A nanobody against a MerR-type helix-turn-helix protein

A phenylalanine on a helix is the landmark of today's site, with a tyrosine beside it and a leucine on a nearby loop. It belongs to an HTH MerR-type domain-containing protein from the Parcubacteria group, and our sequence may be just one domain of it.

Here is the target: MKNKNKKYTAGLRILSAKEAKAQKLVKIGEIAQEYRILPSTINFYTREGLLPEDARSIGGYRLYDRDRALAVLKKIEHLQRAKRCTIEEIKKML

And here is the starting nanobody: DVQLVESGGGLVQPGGSLRLSCAASESISGILFMAWYRQGPGEQRELVAVISSSGSTYYADSVKGRFTISRDNAKNMVYLLMSNLRPEDTAVYYCNRLSLRPWGQGTQVTVSS

Computed backbone of the complex, before any changes:
């Protein structure tokens, strides 16, 4: 069985499902379900640069390192809850 | 915790306008994100609009050009001005600090011909 060559979109690697699984990369839906927040909120964080994606799937879906994404979401929630920070300040702490 | 209370919903005809209000129990000055979400019948709750502490805004594609989020830090209020309303905008609208629990009760918007 032949693995497809990776492509980059906007400087990101494009990964097959097998490659994504091997690197522990998951789609937004899995992150949203596990952290119990809405996928639309995660999309917003990615657009704002607070939670950058790690790669794209062949179908163009954003892929994230599961453990890193969960840690970043936890940190964002903590900072929003306990402190009042600007977007720029949060980015520096991530 | 900051408590957020939504109001201003109601019944409106297609093409109409409404302004939703979100009253905060404490100062919102410096709160990084204030947002509106909505949940239509049988649908998952979804992000509609965000306003940052710097005043930058984000809108879901479905509402761009029709909805305007704003904040009044002096009054501890966040607003959602909805114009050119459509039946698919029918939903319970929620104000939130972007995924921070708990959620409020929301305010019902019904767009019906």
């Amino acid at each position: 069985m032949k693995n497809k060559n990776k492509k980059y979109t906007a400087g990101l690697r494009i990964l097959s499902a097998k490659e994504a699984k091997a690197q522990k990369l998951v789609k937004i839906g899995e992150i949203a379900q596990e952290y119990r927040i809405l996928p639309s909120t995660i999309n917003f964080y990615t657009r704002e640069g607070l939670l950058p994606e790690d790669a794209r799937s062949i179908g163009g879906y954003r892929l994230y390192d599961r453990d890193r994404a969960l840690a970043v979401l936890k940190k964002i929630e903590h900072l929003q809850r306990a402190k009042r920070c600007t977007i720029e300040e949060i980015k520096k702490m991530l | 915790d900051v408590q957020l209370v939504e109001s201003g919903g109601g019944l409106v005809q297609p093409g109409g306008s409404l302004r939703l209000s979100c009253a905060a129990s404490e100062s919102i000055s410096g709160i990084l994100f204030m947002a509106w979400y909505r949940q239509g019948p049988g649908e998952q709750r979804e992000l509609v609009a965000v306003i940052s502490s710097s005043g930058s805004t984000y809108y879901a594609d479905s509402v761009k050009g029709r909805f305007t989020i704003s904040r009044d830090n002096a009054k501890n209020m966040v607003y959602l001005l909805m114009s050119n309303l459509r039946p698919e905008d029918t939903a319970v609208y929620y104000c939130n600090r972007l995924s921070l629990r708990p959620w409020g009760q929301g305010t019902q918007v019904t767009v019906s011909s």

Every structure, and every gain, loss or tie, is a computational estimate rather than a measurement. Numbering runs sequentially along each chain, without an antibody scheme.

That landmark is target Phe44, covered by the nanobody's Phe33, Leu47, Val50, Tyr58 and Leu98. Framework residues gather around target Leu38, while CDR1 reaches toward target Ile87 and Ile90. Each variant edits the best nanobody so far, which we call the baseline, and is compared with it.

Ile31Asp+Ser99Tyr weakens predicted binding. In the baseline, Ile31 of CDR1 has no steady contact, while Ser99 of CDR3 lies against target Ile37 and Thr41 and hydrogen-bonds to the threonine. The variant cannot be placed reliably on the target. Tyrosine may be too bulky for the serine's spot, but we cannot separate that from the new charge.

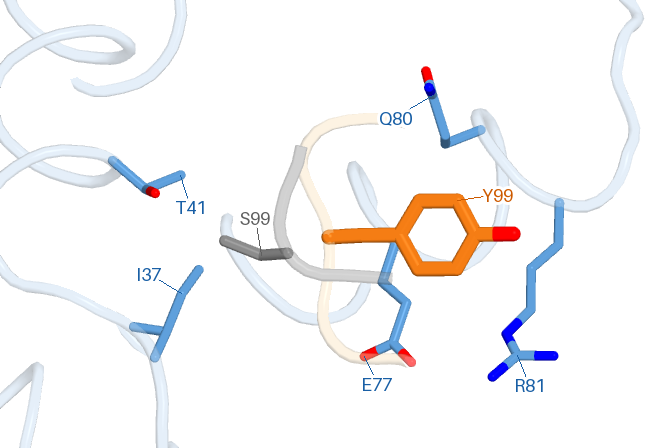
Ser99Tyr near target Ile37, Thr41 and Gln80, with the old side chain gray, the new one orange and target residues blue. These views use one predicted model apiece and draw its polar contacts as dashes; the text counts only contacts that most of the models share.

The modelled interaction between the target and the Phe33Trp variant benefits. This CDR1 residue keeps its contacts with target Phe44, Tyr45 and Leu50, and trades Ile87 for Gln80. The larger indole plausibly fills this mostly hydrophobic surface better. Trp33 joins the baseline.

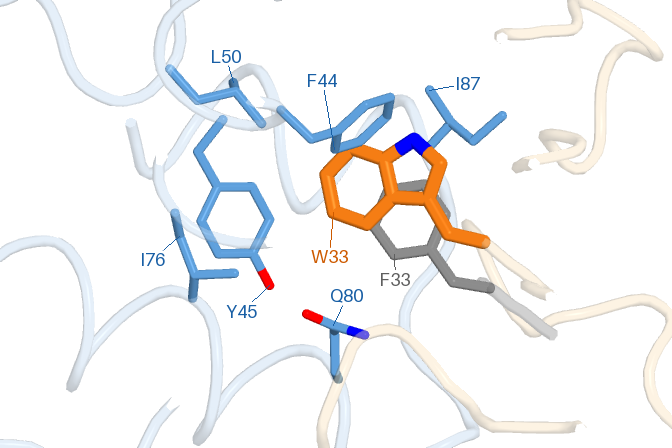
Phe33Trp among target Phe44, Tyr45, Leu50 and Gln80.

With Leu32Tyr, predicted binding is on par with the baseline. This CDR1 leucine rests on target Ile87 and Ile90. Tyrosine rests on Cys85 and Ile90, and the binder's Trp33 also reaches Ile90. It looks like an even exchange, and we keep leucine.

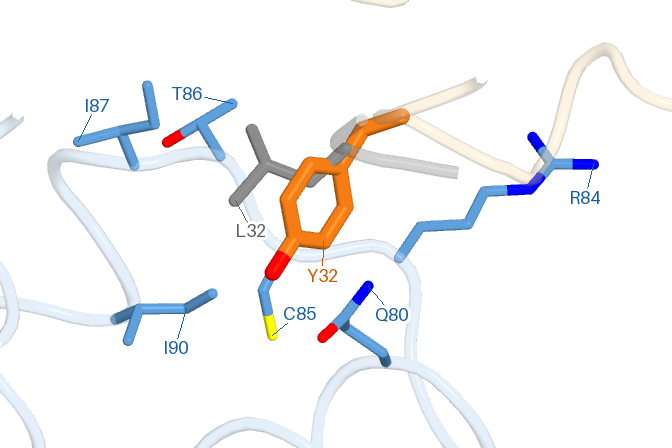
Leu32Tyr beside target Cys85, Ile87 and Ile90.

Variant Gly30Met behaves in the model as a binder equivalent to the baseline. Glycine, in CDR1, only grazes target Lys83, whereas methionine leans on target Arg84. A contact between two flexible side chains may be worth little, and glycine stays.

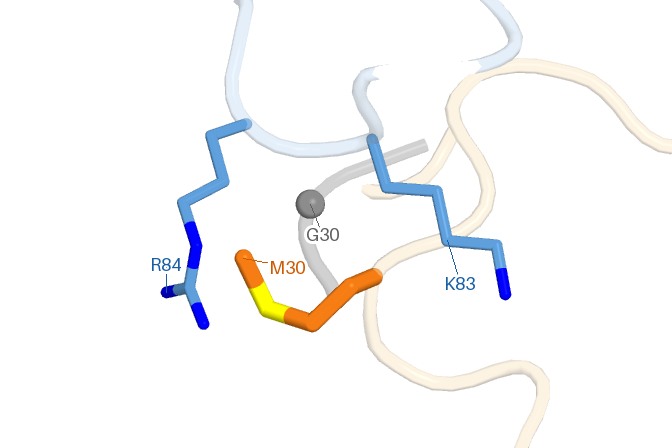
Gly30Met near target Lys83 and Arg84.

Applied to the baseline, Arg101Glu is predicted to be binding-neutral. This CDR3 arginine hydrogen-bonds to the backbone of target Arg36, and through its own backbone to target Arg81. Glutamate merely brushes Arg81. An acid looks attractive among arginines, but no salt bridge forms, and the edit is not kept.

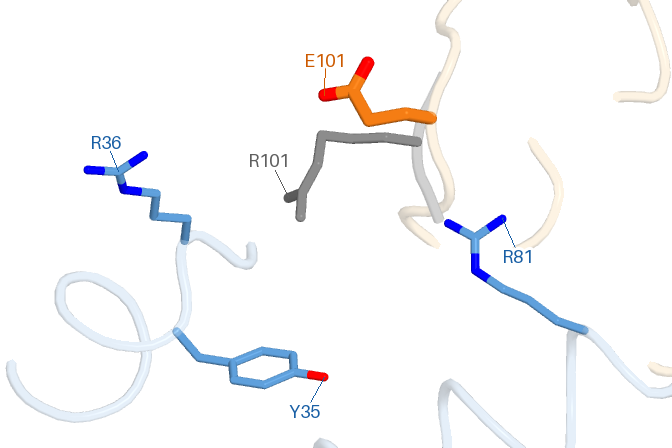
Arg101Glu near target Arg36 and Arg81.

For the Leu32Phe variant, computed affinity falls. The ring contacts target Thr86 and Ile87 but leaves Ile90, and the binder's Leu100 loses target Gln80. Tyrosine was tolerated, so size alone is no explanation. Where the ring settles may matter more.

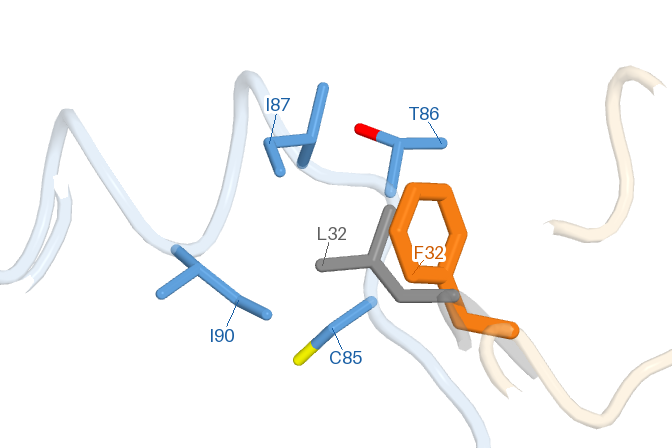
Leu32Phe beside target Thr86, Ile87 and Ile90.

Trp33Phe+Arg101Glu weakens binding in the model. Phenylalanine keeps target Phe44, Leu50 and Gln80, adding a backbone hydrogen bond to the last, but loses Tyr45. Glutamate retains only the backbone bond to target Arg81, and the binder's Arg97 comes close to that like charge. Since Arg101Glu alone is neutral, losing tryptophan is the likely cause.

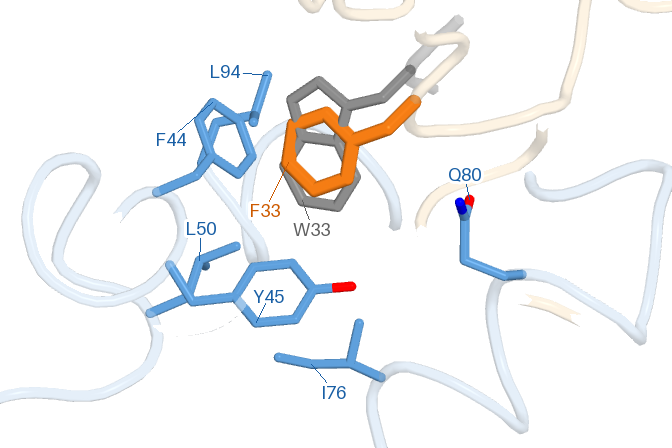
Trp33Phe among target Phe44, Tyr45, Leu50 and Gln80.

The predicted interaction between the target and the Arg101Asp variant is unaffected. Aspartate gives up the arginine's hydrogen bonds and hardly reaches target Arg81, while the binder's Leu98 loses target Tyr45. The shorter acid finds no salt bridge either, and the baseline stands.

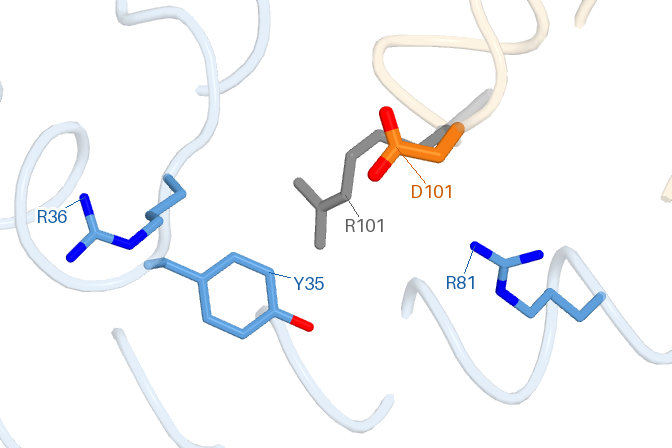
Arg101Asp near target Arg36 and Arg81.

For Leu32Phe+Tyr58Phe, modelled binding is weaker than the baseline's. Phe32 leaves both target isoleucines for Cys85, and the binder's Leu100 again loses target Gln80. In CDR2, Phe58 lies on target Phe44 and Arg47 just as tyrosine did. Leu32Phe is unfavorable by itself, so we cannot tell whether the missing hydroxyl costs anything.

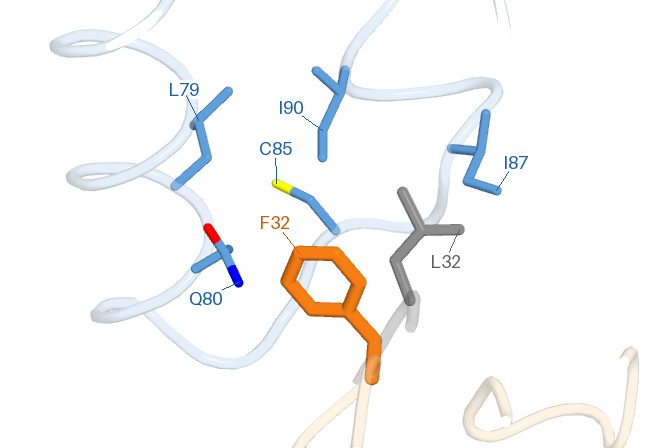
Leu32Phe near target Cys85, Ile87 and Ile90.

Variant Gly30Arg is predicted to bind about as well as the baseline. Where glycine skims target Lys83, arginine skims Arg84. A positive side chain has little to gain beside these positive neighbors, and it is not adopted.

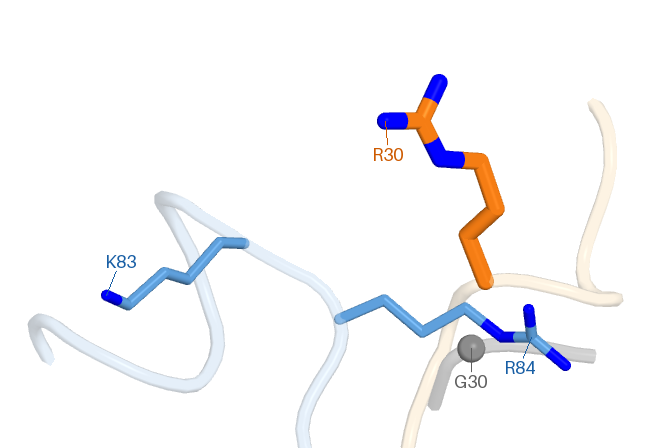
Gly30Arg near target Lys83 and Arg84.

Applied to the baseline, Leu98Phe strongly disfavors predicted binding. This CDR3 leucine nestles against target Thr41, Phe44 and Tyr45, at the heart of the site. With phenylalanine, no trustworthy pose emerges. We can only infer that the space is too snug for a rigid ring.

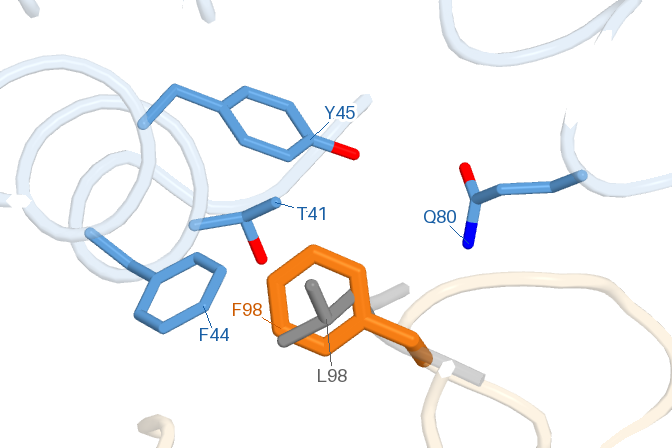
Leu98Phe with target Thr41, Phe44 and Tyr45.

For the Glu26Trp variant, expected affinity drops. This CDR1 glutamate forms a salt bridge with target Lys83, and tryptophan finds no lasting contact in its place. Elsewhere, the binder's Leu32 gains target Cys85 and its Arg101 loses the backbone bond to target Arg81. Swapping a charge pair for an idle ring may account for the decline.

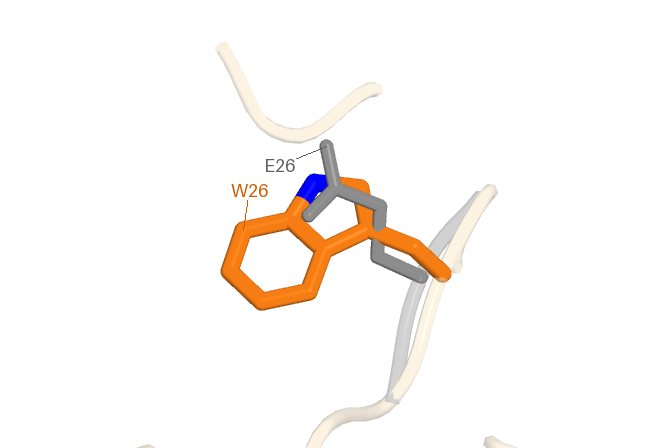
Glu26Trp, with the old binder laid onto the new pose and no target residue close enough to draw.

Leu100Asp is predicted to weaken binding. This CDR3 leucine lies along target Glu77, Gln80 and Arg81, polar residues whose carbon stems offer a packing surface. Aspartate holds none of them, perhaps because it is charged and Glu77 repels it. The salt bridges from binder Asp1 and Glu26 to target Arg81 and Lys83 also go, as does binder Ser99's contact with target Ile37.

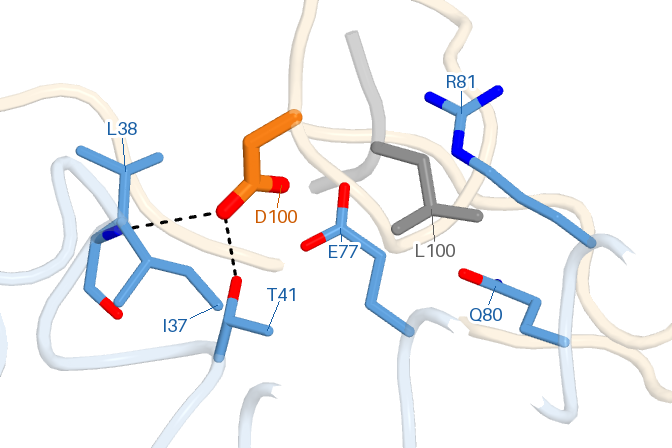
Leu100Asp near target Glu77, Gln80 and Arg81.

The modelled interaction between the target and the Val50Ile variant suffers badly. Both side chains, in CDR2, touch target Phe44, so the local contacts do not explain it. Farther off, the same salt bridges and the Ser99 contact disappear. One extra methylene over Phe44 may be enough to shift the whole nanobody.

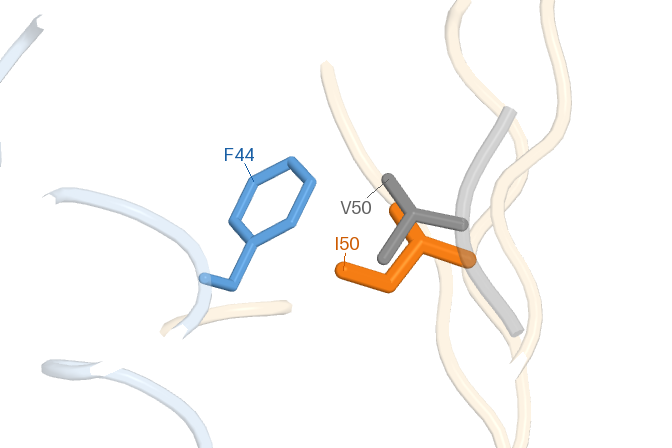
Val50Ile against target Phe44.

With Gly30Trp, predicted binding is stronger than the baseline's. Tryptophan turns a glancing touch on target Lys83 into real packing, although the binder's Leu32 loses target Ile87. A broad ring can lie along a lysine's carbon chain, which may be what methionine and arginine fail to provide. Trp30 is carried forward.

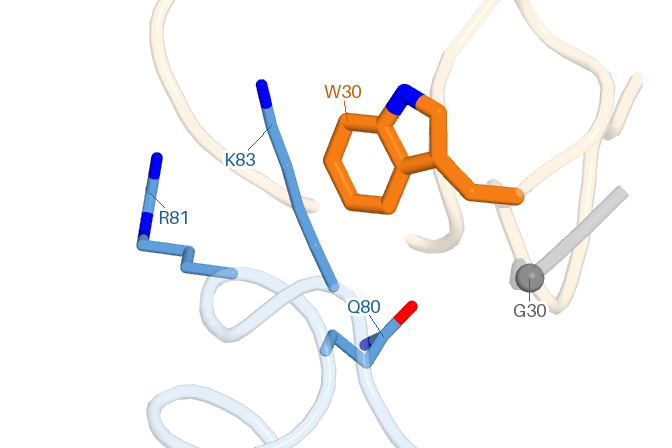
Gly30Trp near target Gln80, Arg81 and Lys83.

Variant Ser99Asn+Arg101Asn behaves in the model as an improved binder. Asn99 keeps serine's contacts with target Ile37 and Thr41, including the hydrogen bond, and now also touches target Leu38 and bonds to its backbone. Asn101 keeps the backbone bond to target Arg81, while shedding both the bond to target Arg36 and the like-charge approach to it. The binder's Arg97 gains a backbone bond to target Gln80. Better hydrogen bonding and less repulsion could both contribute, and neither edit is tested alone. Both enter the baseline.

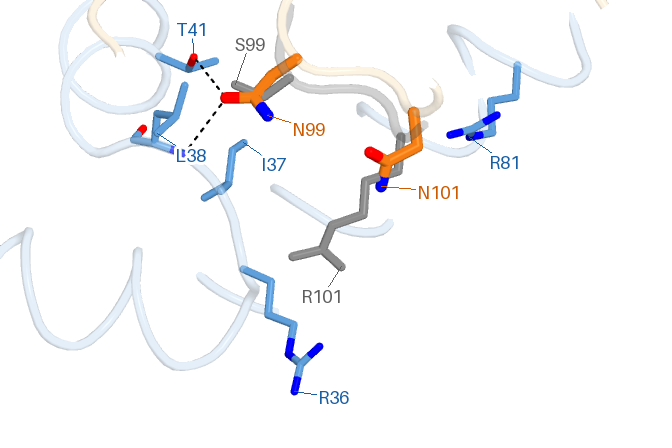
Ser99Asn+Arg101Asn with target Arg36, Leu38, Thr41 and Arg81.

Applied to this baseline, Tyr58Arg+Arg97Pro sharply disfavors computed binding. Arg58 stays on target Phe44 and exchanges tyrosine's packing and hydrogen bond with Arg47 for a salt bridge to Glu48. Pro97 loses the arginine's hydrogen bonds with target Gln80. The binder's Leu100 gains a backbone bond to target Arg81, but its Asn99 loses its packing on target Leu38 and its hold on Thr41. Proline, rigid and lacking an amide hydrogen, may distort CDR3, though either edit could be responsible.

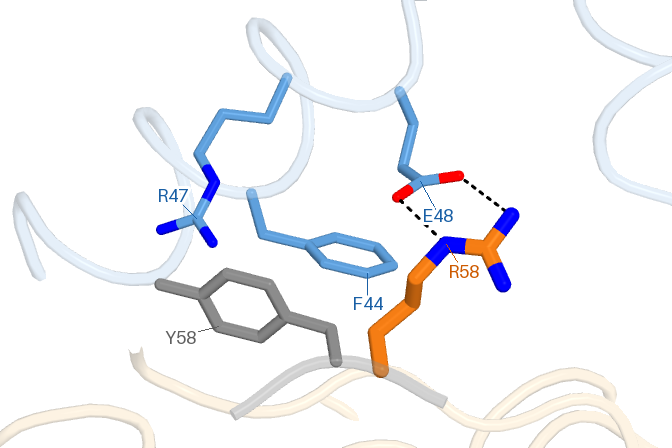
Tyr58Arg near target Phe44, Arg47 and Glu48.

For the Glu26Gln variant, predicted affinity stays level. In this baseline the glutamate no longer has a steady partner on the target, and glutamine finds none either. There is apparently no salt bridge left to lose, and we keep glutamate.

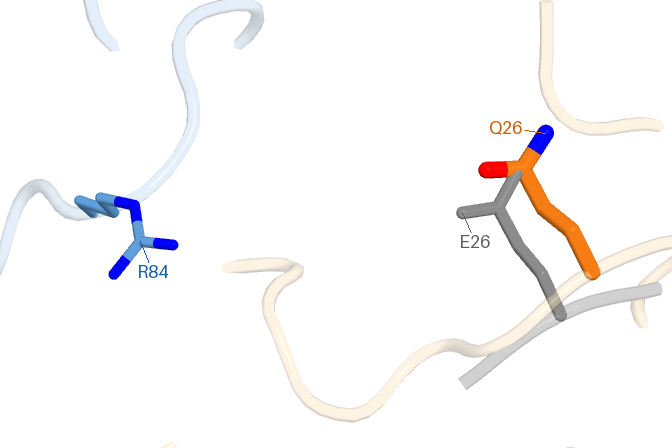
Glu26Gln near target Arg84.

The best design overall therefore carries Gly30Trp+Phe33Trp+Ser99Asn+Arg101Asn. Its predicted binding is far better than that of the start, and its interface is modelled with confidence.

Here is its sequence: DVQLVESGGGLVQPGGSLRLSCAASESISWILWMAWYRQGPGEQRELVAVISSSGSTYYADSVKGRFTISRDNAKNMVYLLMSNLRPEDTAVYYCNRLNLNPWGQGTQVTVSS

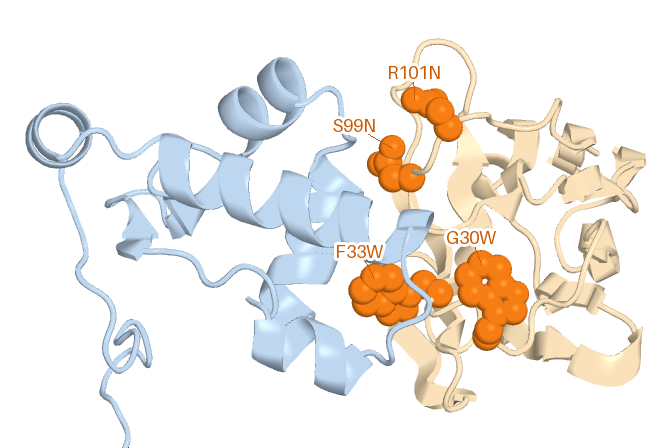
The final complex, with the target pale blue, the binder pale orange and side chains that differ from the start as orange spheres.

So what does this target want? The predictions favor a closely fitted hydrophobic cover over target Phe44 and Tyr45, with tryptophan at binder position 33, leucine at 98 and valine at 50. Binder Leu47 and Tyr58 complete that cover, while framework Tyr37, Gln44, Arg45 and Trp103 surround target Leu38, although these framework positions go untested.

Around that core, the predictions favor leucine at binder position 100 along target Glu77, Gln80 and Arg81, and leucine at 32 toward Ile87 and Ile90, with tyrosine tolerated there. They favor tryptophan at 30, which meets target Lys83 when introduced, though that contact is not a steady feature of the final model. In CDR3 they favor the asparagine pair at 99 and 101, with Asn99 bonding to target Leu38 and Thr41, and Arg97 kept at target Gln80.

They argue against enlarging binder positions 50 and 98, and against phenylalanine at 32, aspartate at 100 and tryptophan at 26. The pairs Ile31Asp+Ser99Tyr and Tyr58Arg+Arg97Pro are also disfavored. And although the target's rim is rich in arginine, an acid at binder position 101 brings no predicted gain.